Edits to a minibinder against adenylate kinase

The target is adenylate kinase from the Parcubacteria group.

Target sequence: MEKEVKEKLTIAILGRSGCGKGTQAHLLVNRLKRRGVIHISTGALLRDLMHDSTPTGHITRSIMERGRLHPSWIAAYTWLKIIIEGNGAAKDMVFDGAPRRVWEVKLLDEVMKWHGRPLPICLYIDVSRGETMRRLLARKRADDTVAAIKSRLDYFPKEVVPALRYYKKEGRLITINGNQAPDRVWKEIDAAFGKRLGKQWPRASR

Starting binder sequence: MDFEDYKDLDEPELVAALLRYAEEEGRRNPSMRREAEELARAILEYKESKGSEDDEEAFDRLLSAVLDFYEAYERVRR

Here is the predicted structure of the unmutated complex.
């Protein structure tokens, strides 16, 4: 069987703002390091785009300087660029902050199919509503405005929840209890992927 | 508002405590009345939305009202 390309993993991490996605993304990347992995985050390419003298660059900078989120198609441009121009299609992929809408999810599926790769698995880090409220009431003071926090909160029900429903319907959603210390969250992730993927899931390195 | 009082409450207990606190602060602090009333309304809508397809949006509105209430509380405290 032709399995090497068909054994490459694509993991998309989703969750409400403040759920600990970044911490778990780094742990996933570290676990997959020996297999060859790329961490797909839109931030660096987005910053480069904002400095371009093109109309798109100017509009993107204006939007973000006003505290607004860039459009999802710009996010899709950035992760497509990494896959197309880099060696990304030959590596495991950990997506952090994308895809975030159903149409992005379907586009990523198409990209994976075209490359002969398995479809992405969504890792949802689920923080309870009580814990979400407690974290909000405890407030992070540094550099967060109320407007910025509200913008990130509104995005979840409008865009992320439909994407989660799509992954669940496809049988590609892994839900993890995010109401734990980061090492316990990771232990649950490790166990869930071990169960789902069997020997494809790498063992902890020494 | 004393956040240590909330840290161990489960979600229904936390929501109930926030409602009582909003009603108390709305009576005590006229400058917070609007935010307190909006928080109380958001809590009641959230409780009524449970089990419906709208409950995630109701929860989001509750979080927004909590932020507005918290910001108003910080202004009064200065």
């Amino acid at each position: 069987m032709e399995k090497e390309v068909k054994e490459k993993l694509t993991i998309a991490i989703l969750g409400r703002s403040g759920c600990g996605k970044g911490t778990q993304a780094h742990l996933l990347v570290n676990r997959l390091k020996r297999r060859g992995v790329i961490h797909i985050s839109t931030g660096a390419l987005l910053r480069d785009l904002m400095h371009d003298s093109t109309p798109t660059g100017h509009i993107t900078r204006s939007i973000m300087e006003r505290g607004r989120l860039h459009p999802s198609w710009i996010a899709a441009y950035t992760w497509l660029k990494i896959i197309i121009e880099g060696n990304g299609a030959a590596k495991d992929m950990v997506f952090d902050g994308a895809p975030r809408r159903v149409w992005e999810v379907k586009l990523l599926d198409e990209v994976m199919k075209w490359h002969g790769r398995p479809l992405p698995i969504c890792l949802y880090i689920d923080v309870s509503r009580g814990e979400t409220m407690r974290r909000l009431l405890a407030r992070k003071r540094a550099d967060d405005t109320v407007a910025a926090i509200k913008s990130r909160l509104d995005y979840f029900p409008k865009e992320v929840v439909p994407a989660l429903r799509y992954y669940k319907k496809e049988g590609r959603l892994i839900t993890i209890n995010g109401n734990q210390a980061p090492d316990r969250v990771w232990k649950e992730i490790d166990a869930a992927f071990g169960k789902r993927l069997g020997k494809q899931w790498p063992r902890a390195s020494r | 508002m004393d956040f240590e009082d909330y840290k161990d409450l489960d979600e229904p207990e936390l929501v109930a405590a926030l409602l009582r606190y909003a009603e108390e602060e709305g009576r005590r602090n006229p400058s917070m009345r609007r935010e307190a009333e909006e928080l109380a309304r958001a809590i009641l809508e959230y409780k009524e939305s449970k089990g419906s397809e709208d409950d995630e949006e109701a929860f989001d509105r509750l979080l927004s009202a909590v932020l507005d209430f918290y910001e108003a509380y910080e202004r009064v405290r200065r």

All structures and changes in binding described here were predicted by computation, not measured.

The first mutant changed K to D at position 7, in the binder's first helix, where the lysine only grazed the target's R134. It was predicted to engage the target about as strongly as the starting design, which stayed the baseline. The aspartate also just grazed R134, so the reversed charge was probably too peripheral to matter much.

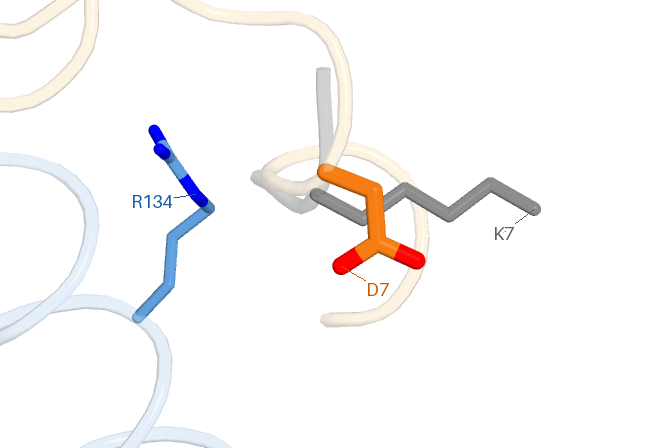
K to D at position 7 near the target's R134, with the old side chain gray, the new one orange and target residues blue, as in all close-ups. The close-ups each come from a single predicted structure, whose polar contacts are dashed; the description keeps to bonds found in a majority of the models.

In helix 4 of the binder, the next edit was V to L at position 66. The valine rested against the target's L136 and L137. With leucine in the sequence, predicted affinity was higher, and this became the baseline. L66 kept those neighbors and also reached the target's M133, although the binder's L18 lost touch with L137. The longer side chain likely filled out this hydrophobic patch better.

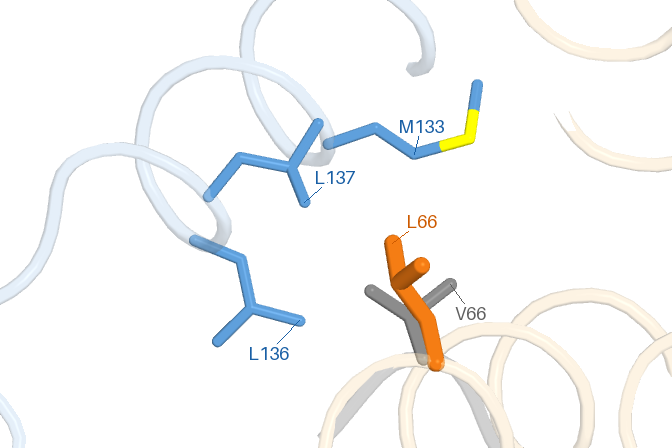
V to L at position 66, with the target's M133, L136 and L137.

Then came L to K at position 14, in helix 2, where the leucine lay against the target's M133. Predicted binding was far down on the baseline, so leucine stayed. The mutant could not be placed on the target with confidence, leaving no new contacts to read. Burying a charge against methionine would be costly, which is a plausible cause.

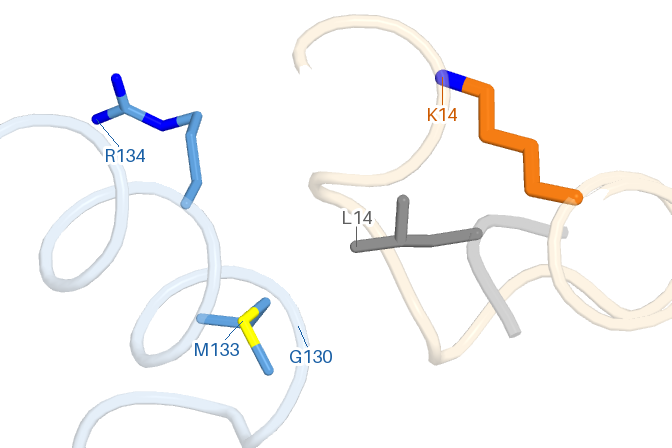
L to K at position 14, with the target's G130, M133 and R134.

Back in helix 4, the edit was Y to K at position 70. The tyrosine made only glancing contact with the target's L137. Lysine improved predicted binding and was carried forward. It settled against L137 and hydrogen-bonded to the backbone of R139, in a target loop. Lysine probably suited this spot because its carbon chain can cover a leucine while its amine reaches a backbone carbonyl.

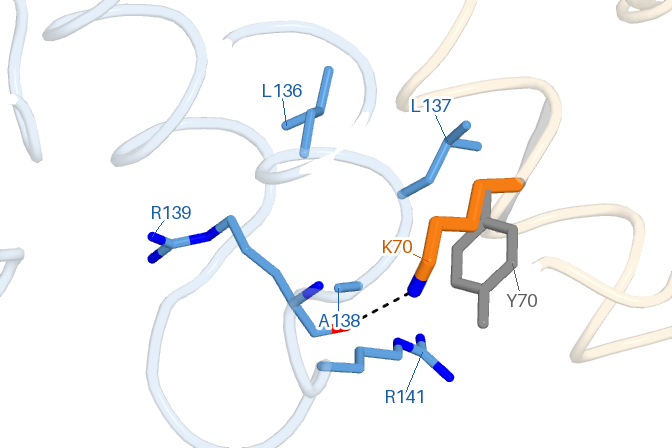
Y to K at position 70, with the target's L136, L137, A138, R139 and R141.

Another mutant changed L to E at position 14, again replacing the leucine that met the target's M133. With glutamate swapped in, the design came out a far weaker binder in the prediction, and the edit was dropped. No reliable binding geometry emerged. Since both charges fared badly here, the likely requirement was a nonpolar side chain against M133.

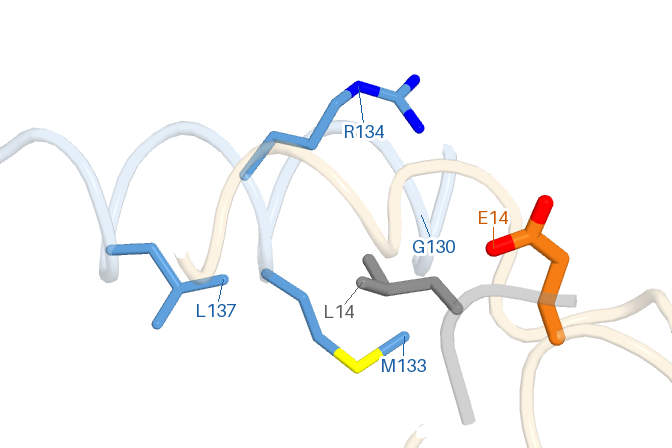
L to E at position 14, overlaid on the baseline pose, with the target's G130, M133, R134 and L137.

Next was F to W at position 59, in helix 4. The phenylalanine sat among the target's R16, R129, T132 and M133. Computed binding deteriorated sharply against the baseline, and phenylalanine was kept. The tryptophan touched R129 and M133 but not R16 or T132. Nearby, the binder's L18 reached M133, and its D60 left the target's D154 for a salt bridge with R16. Those shifts suggest that the larger ring fitted poorly and disturbed how the helix sat.

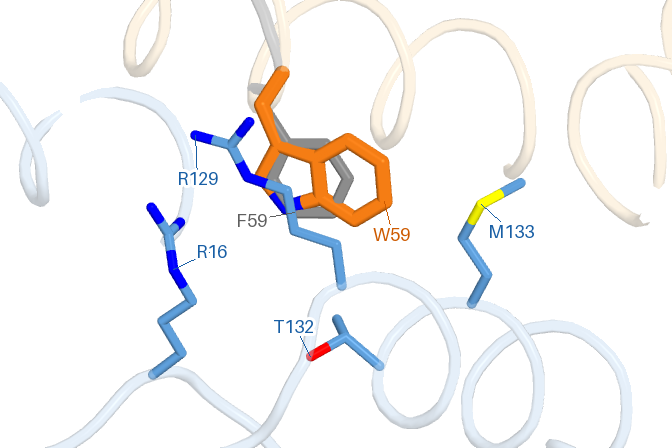
F to W at position 59, with the target's R16, R129, T132 and M133.

In helix 2, the following edit was V to A at position 15, where the valine also leaned on the target's M133. This variant was predicted to engage the target far less strongly than the baseline and was set aside. Its placement was uncertain. Alanine may simply have been too small to help enclose the methionine.

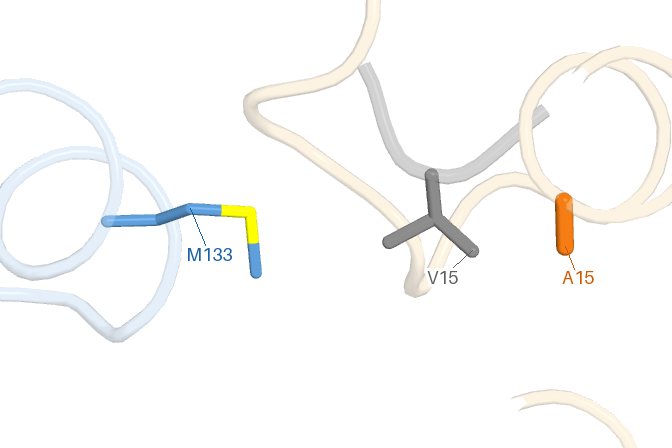
V to A at position 15, with the target's M133.

The next mutant changed K to A at position 7. In the current baseline, that lysine had a backbone hydrogen bond with the target's R134. Once alanine was in, expected affinity was much lower, so lysine stayed. There was no trustworthy model of the complex, and the contacts did not explain the result. Alanine can make the same backbone bond, and aspartate had been tolerated here, albeit on an earlier baseline.

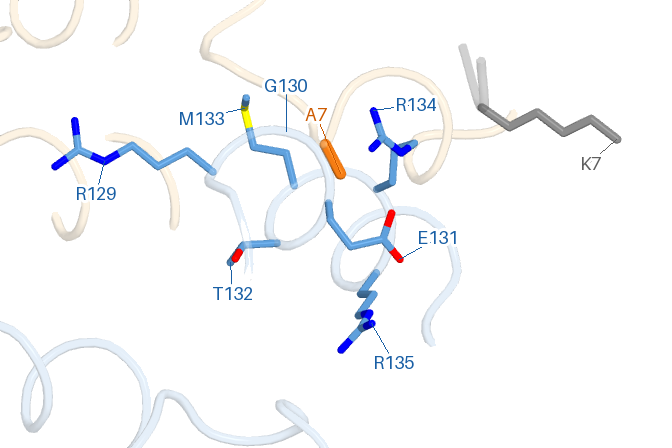
K to A at position 7, overlaid on the baseline pose, with the target's R129 through R135.

After that came E to R at position 11, in helix 2. The glutamate lay across the target's R129 and G130. Predicted binding fell far below the baseline, and the edit was not kept. The mutant had no well-defined pose. A longer, positive side chain beside R129 could have brought both crowding and repulsion.

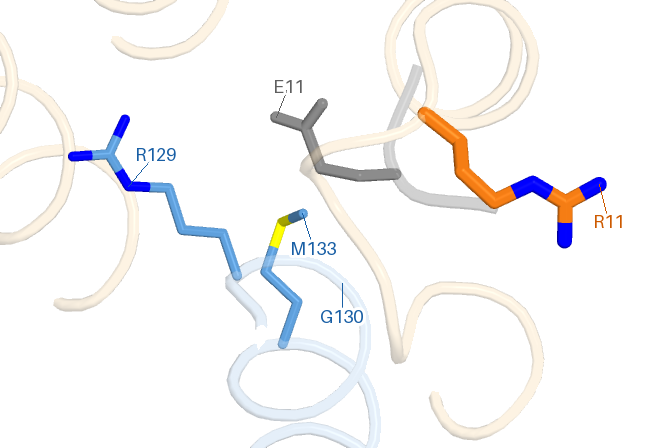
E to R at position 11, overlaid on the baseline pose, with the target's R129, G130 and M133.

Toward the end of helix 4, the edit was E to Y at position 71. The glutamate formed a salt bridge with the target's R141 and touched V146. Tyrosine had essentially no effect on predicted binding, so the baseline stood. The ring lay against R141 and V146, and the binder's K7 lost its backbone bond to R134. Aromatic contact with the arginine may have roughly paid for the missing salt bridge.

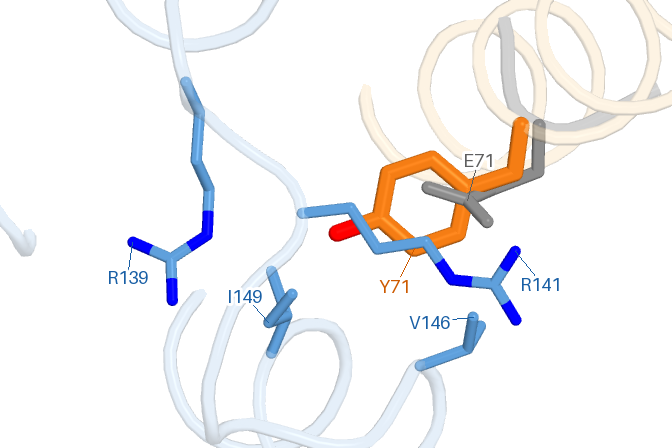
E to Y at position 71, with the target's R139, R141, V146 and I149.

The same glutamate, with its links to the target's R141 and V146, was then replaced by the edit E to W at position 71. Swapping in tryptophan gave a much weaker binder by the calculation, and glutamate was retained. No dependable pose was found. Tyrosine had given up the salt bridge with little change, so the size or shape of tryptophan was a likelier problem than the loss of charge.

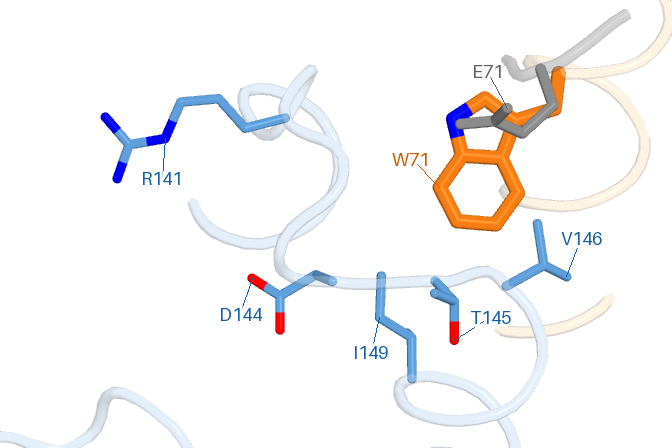
E to W at position 71, with the target's R141, D144, T145, V146 and I149.

Midway along helix 4 came S to H at position 64, where the serine touched the target's K150. Modelled binding improved over the baseline, and histidine was adopted. It kept the K150 contact and added a hydrogen bond to the target's D154, while the binder's D60 stopped pressing against D154. The histidine apparently had the reach that serine lacked to give this aspartate a suitable partner.

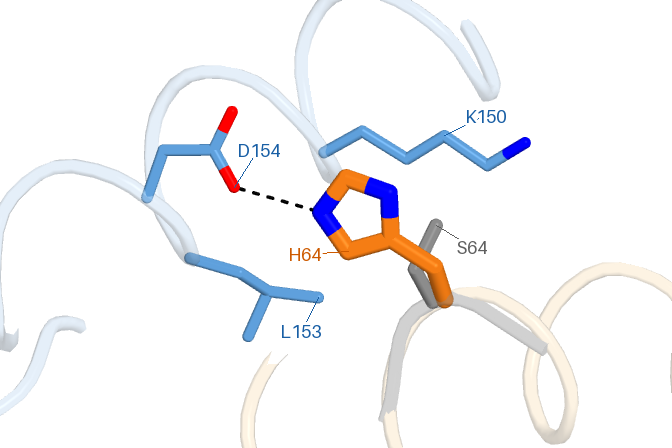
S to H at position 64, with the target's K150, L153 and D154.

Near the start of that helix, the edit was E to W at position 56. The glutamate made salt bridges with the target's R16 and R129 and touched V161. This variant was predicted to engage the target more strongly and became the baseline. Tryptophan lay against the target's R129, F156 and V161. The salt bridges were gone, as were the binder's F59 contact with R16 and its K7 backbone bond to R134. Burying nonpolar surface was probably worth more than those charge pairs, which water can weaken considerably.

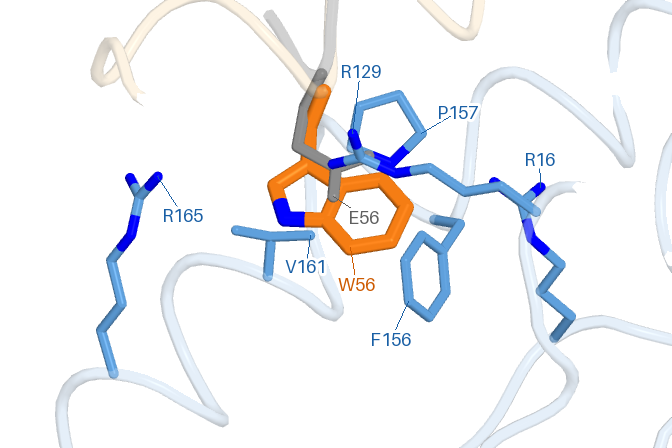
E to W at position 56, with the target's R16, R129, F156, P157, V161 and R165.

One turn along, the next mutant changed D to S at position 60. The aspartate rested on the target's P157 and sat close to the like charge of D154. With serine in place, predicted affinity was much lower, so aspartate stayed. The serine hydrogen-bonded to D154 and the binder's K7 regained its backbone bond to R134, but the P157 contact disappeared. That loss may have mattered, though the contacts did not really account for so large a drop.

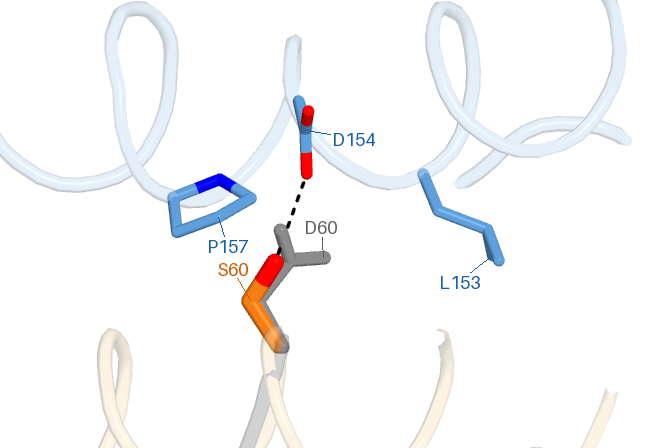
D to S at position 60, with the target's L153, D154 and P157.

Then came K to F at position 70. The lysine by now lay along the target's L136 and L137 and hydrogen-bonded to the backbone of R139. Computed binding was far down against the baseline, and lysine was kept. Phenylalanine only brushed the leucines and could not make the hydrogen bond, and the binder's E71 lost its salt bridge to R141. As with the original tyrosine, a rigid ring seemed unable to follow the surface as lysine did.

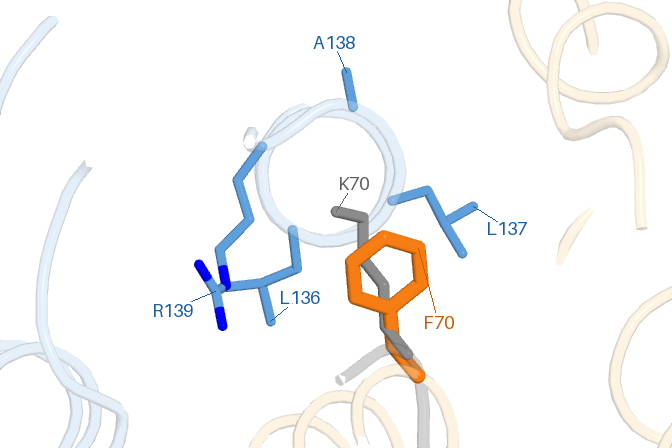
K to F at position 70, with the target's L136, L137, A138 and R139.

In helix 2, the edit was E to D at position 11, shortening the side chain that lay on the target's R129 and G130. It greatly weakened predicted binding and was dropped. The mutant's position on the target was unresolved. Because aspartate kept the charge and arginine had also fared badly, glutamate's particular length probably mattered. Aspartate is also less at home in a helix.

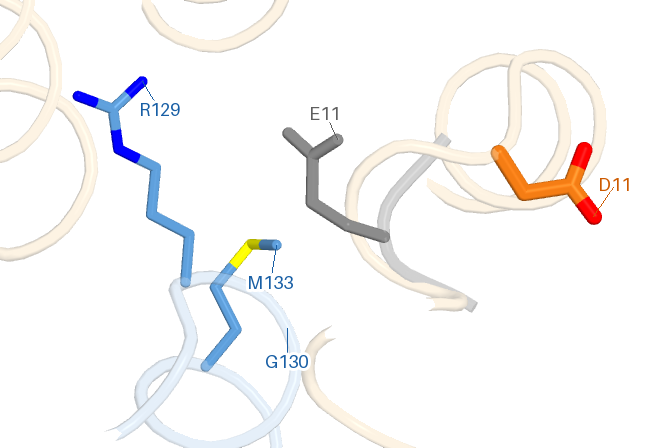
E to D at position 11, overlaid on the baseline pose, with the target's R129, G130 and M133.

The best design overall carried V to L at position 66, Y to K at position 70, S to H at position 64 and E to W at position 56, all in helix 4. Its predicted binding was far better than the starting design's, and its interface was modelled with confidence.

Final binder sequence: MDFEDYKDLDEPELVAALLRYAEEEGRRNPSMRREAEELARAILEYKESKGSEDDWEAFDRLLHALLDFKEAYERVRR

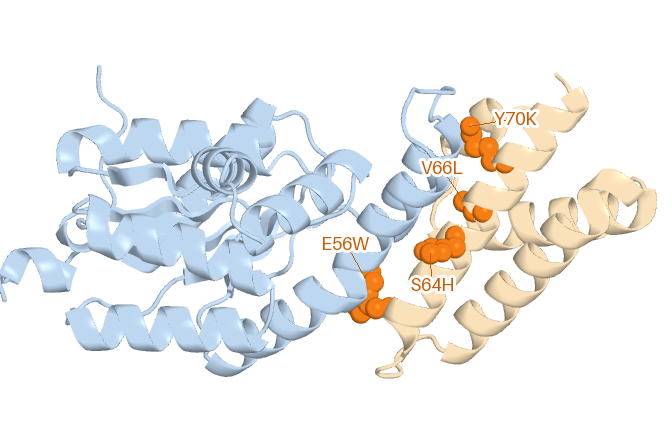
The whole final complex, with the target pale blue, the binder pale orange and the side chains that differ from the start as orange spheres.

Taken together, the predictions favored close-fitting hydrophobic side chains around the target's M133, L136 and L137. On the binder, that meant L14, V15, F59 and L66, supported by F3, L62, L63 and L67, which were never varied. The target's F156 and V161 were best served by tryptophan at binder position 56, even at the price of salt bridges.

Around that core, the predictions favored polar side chains of the right reach: H64 for the target's D154, K70 for the R139 backbone and E11 across R129 and G130. Position 71 accepted glutamate or tyrosine beside R141. The binder's untested Y46 and D55 met R129, and its untested D68 paired with K150.

The predictions argued against a charge at binder position 14, alanine at 15, tryptophan at 59 or 71, aromatic rings at 70, and arginine or aspartate at 11. They also disfavored alanine at 7 and serine at 60, though neither result had a clear structural explanation.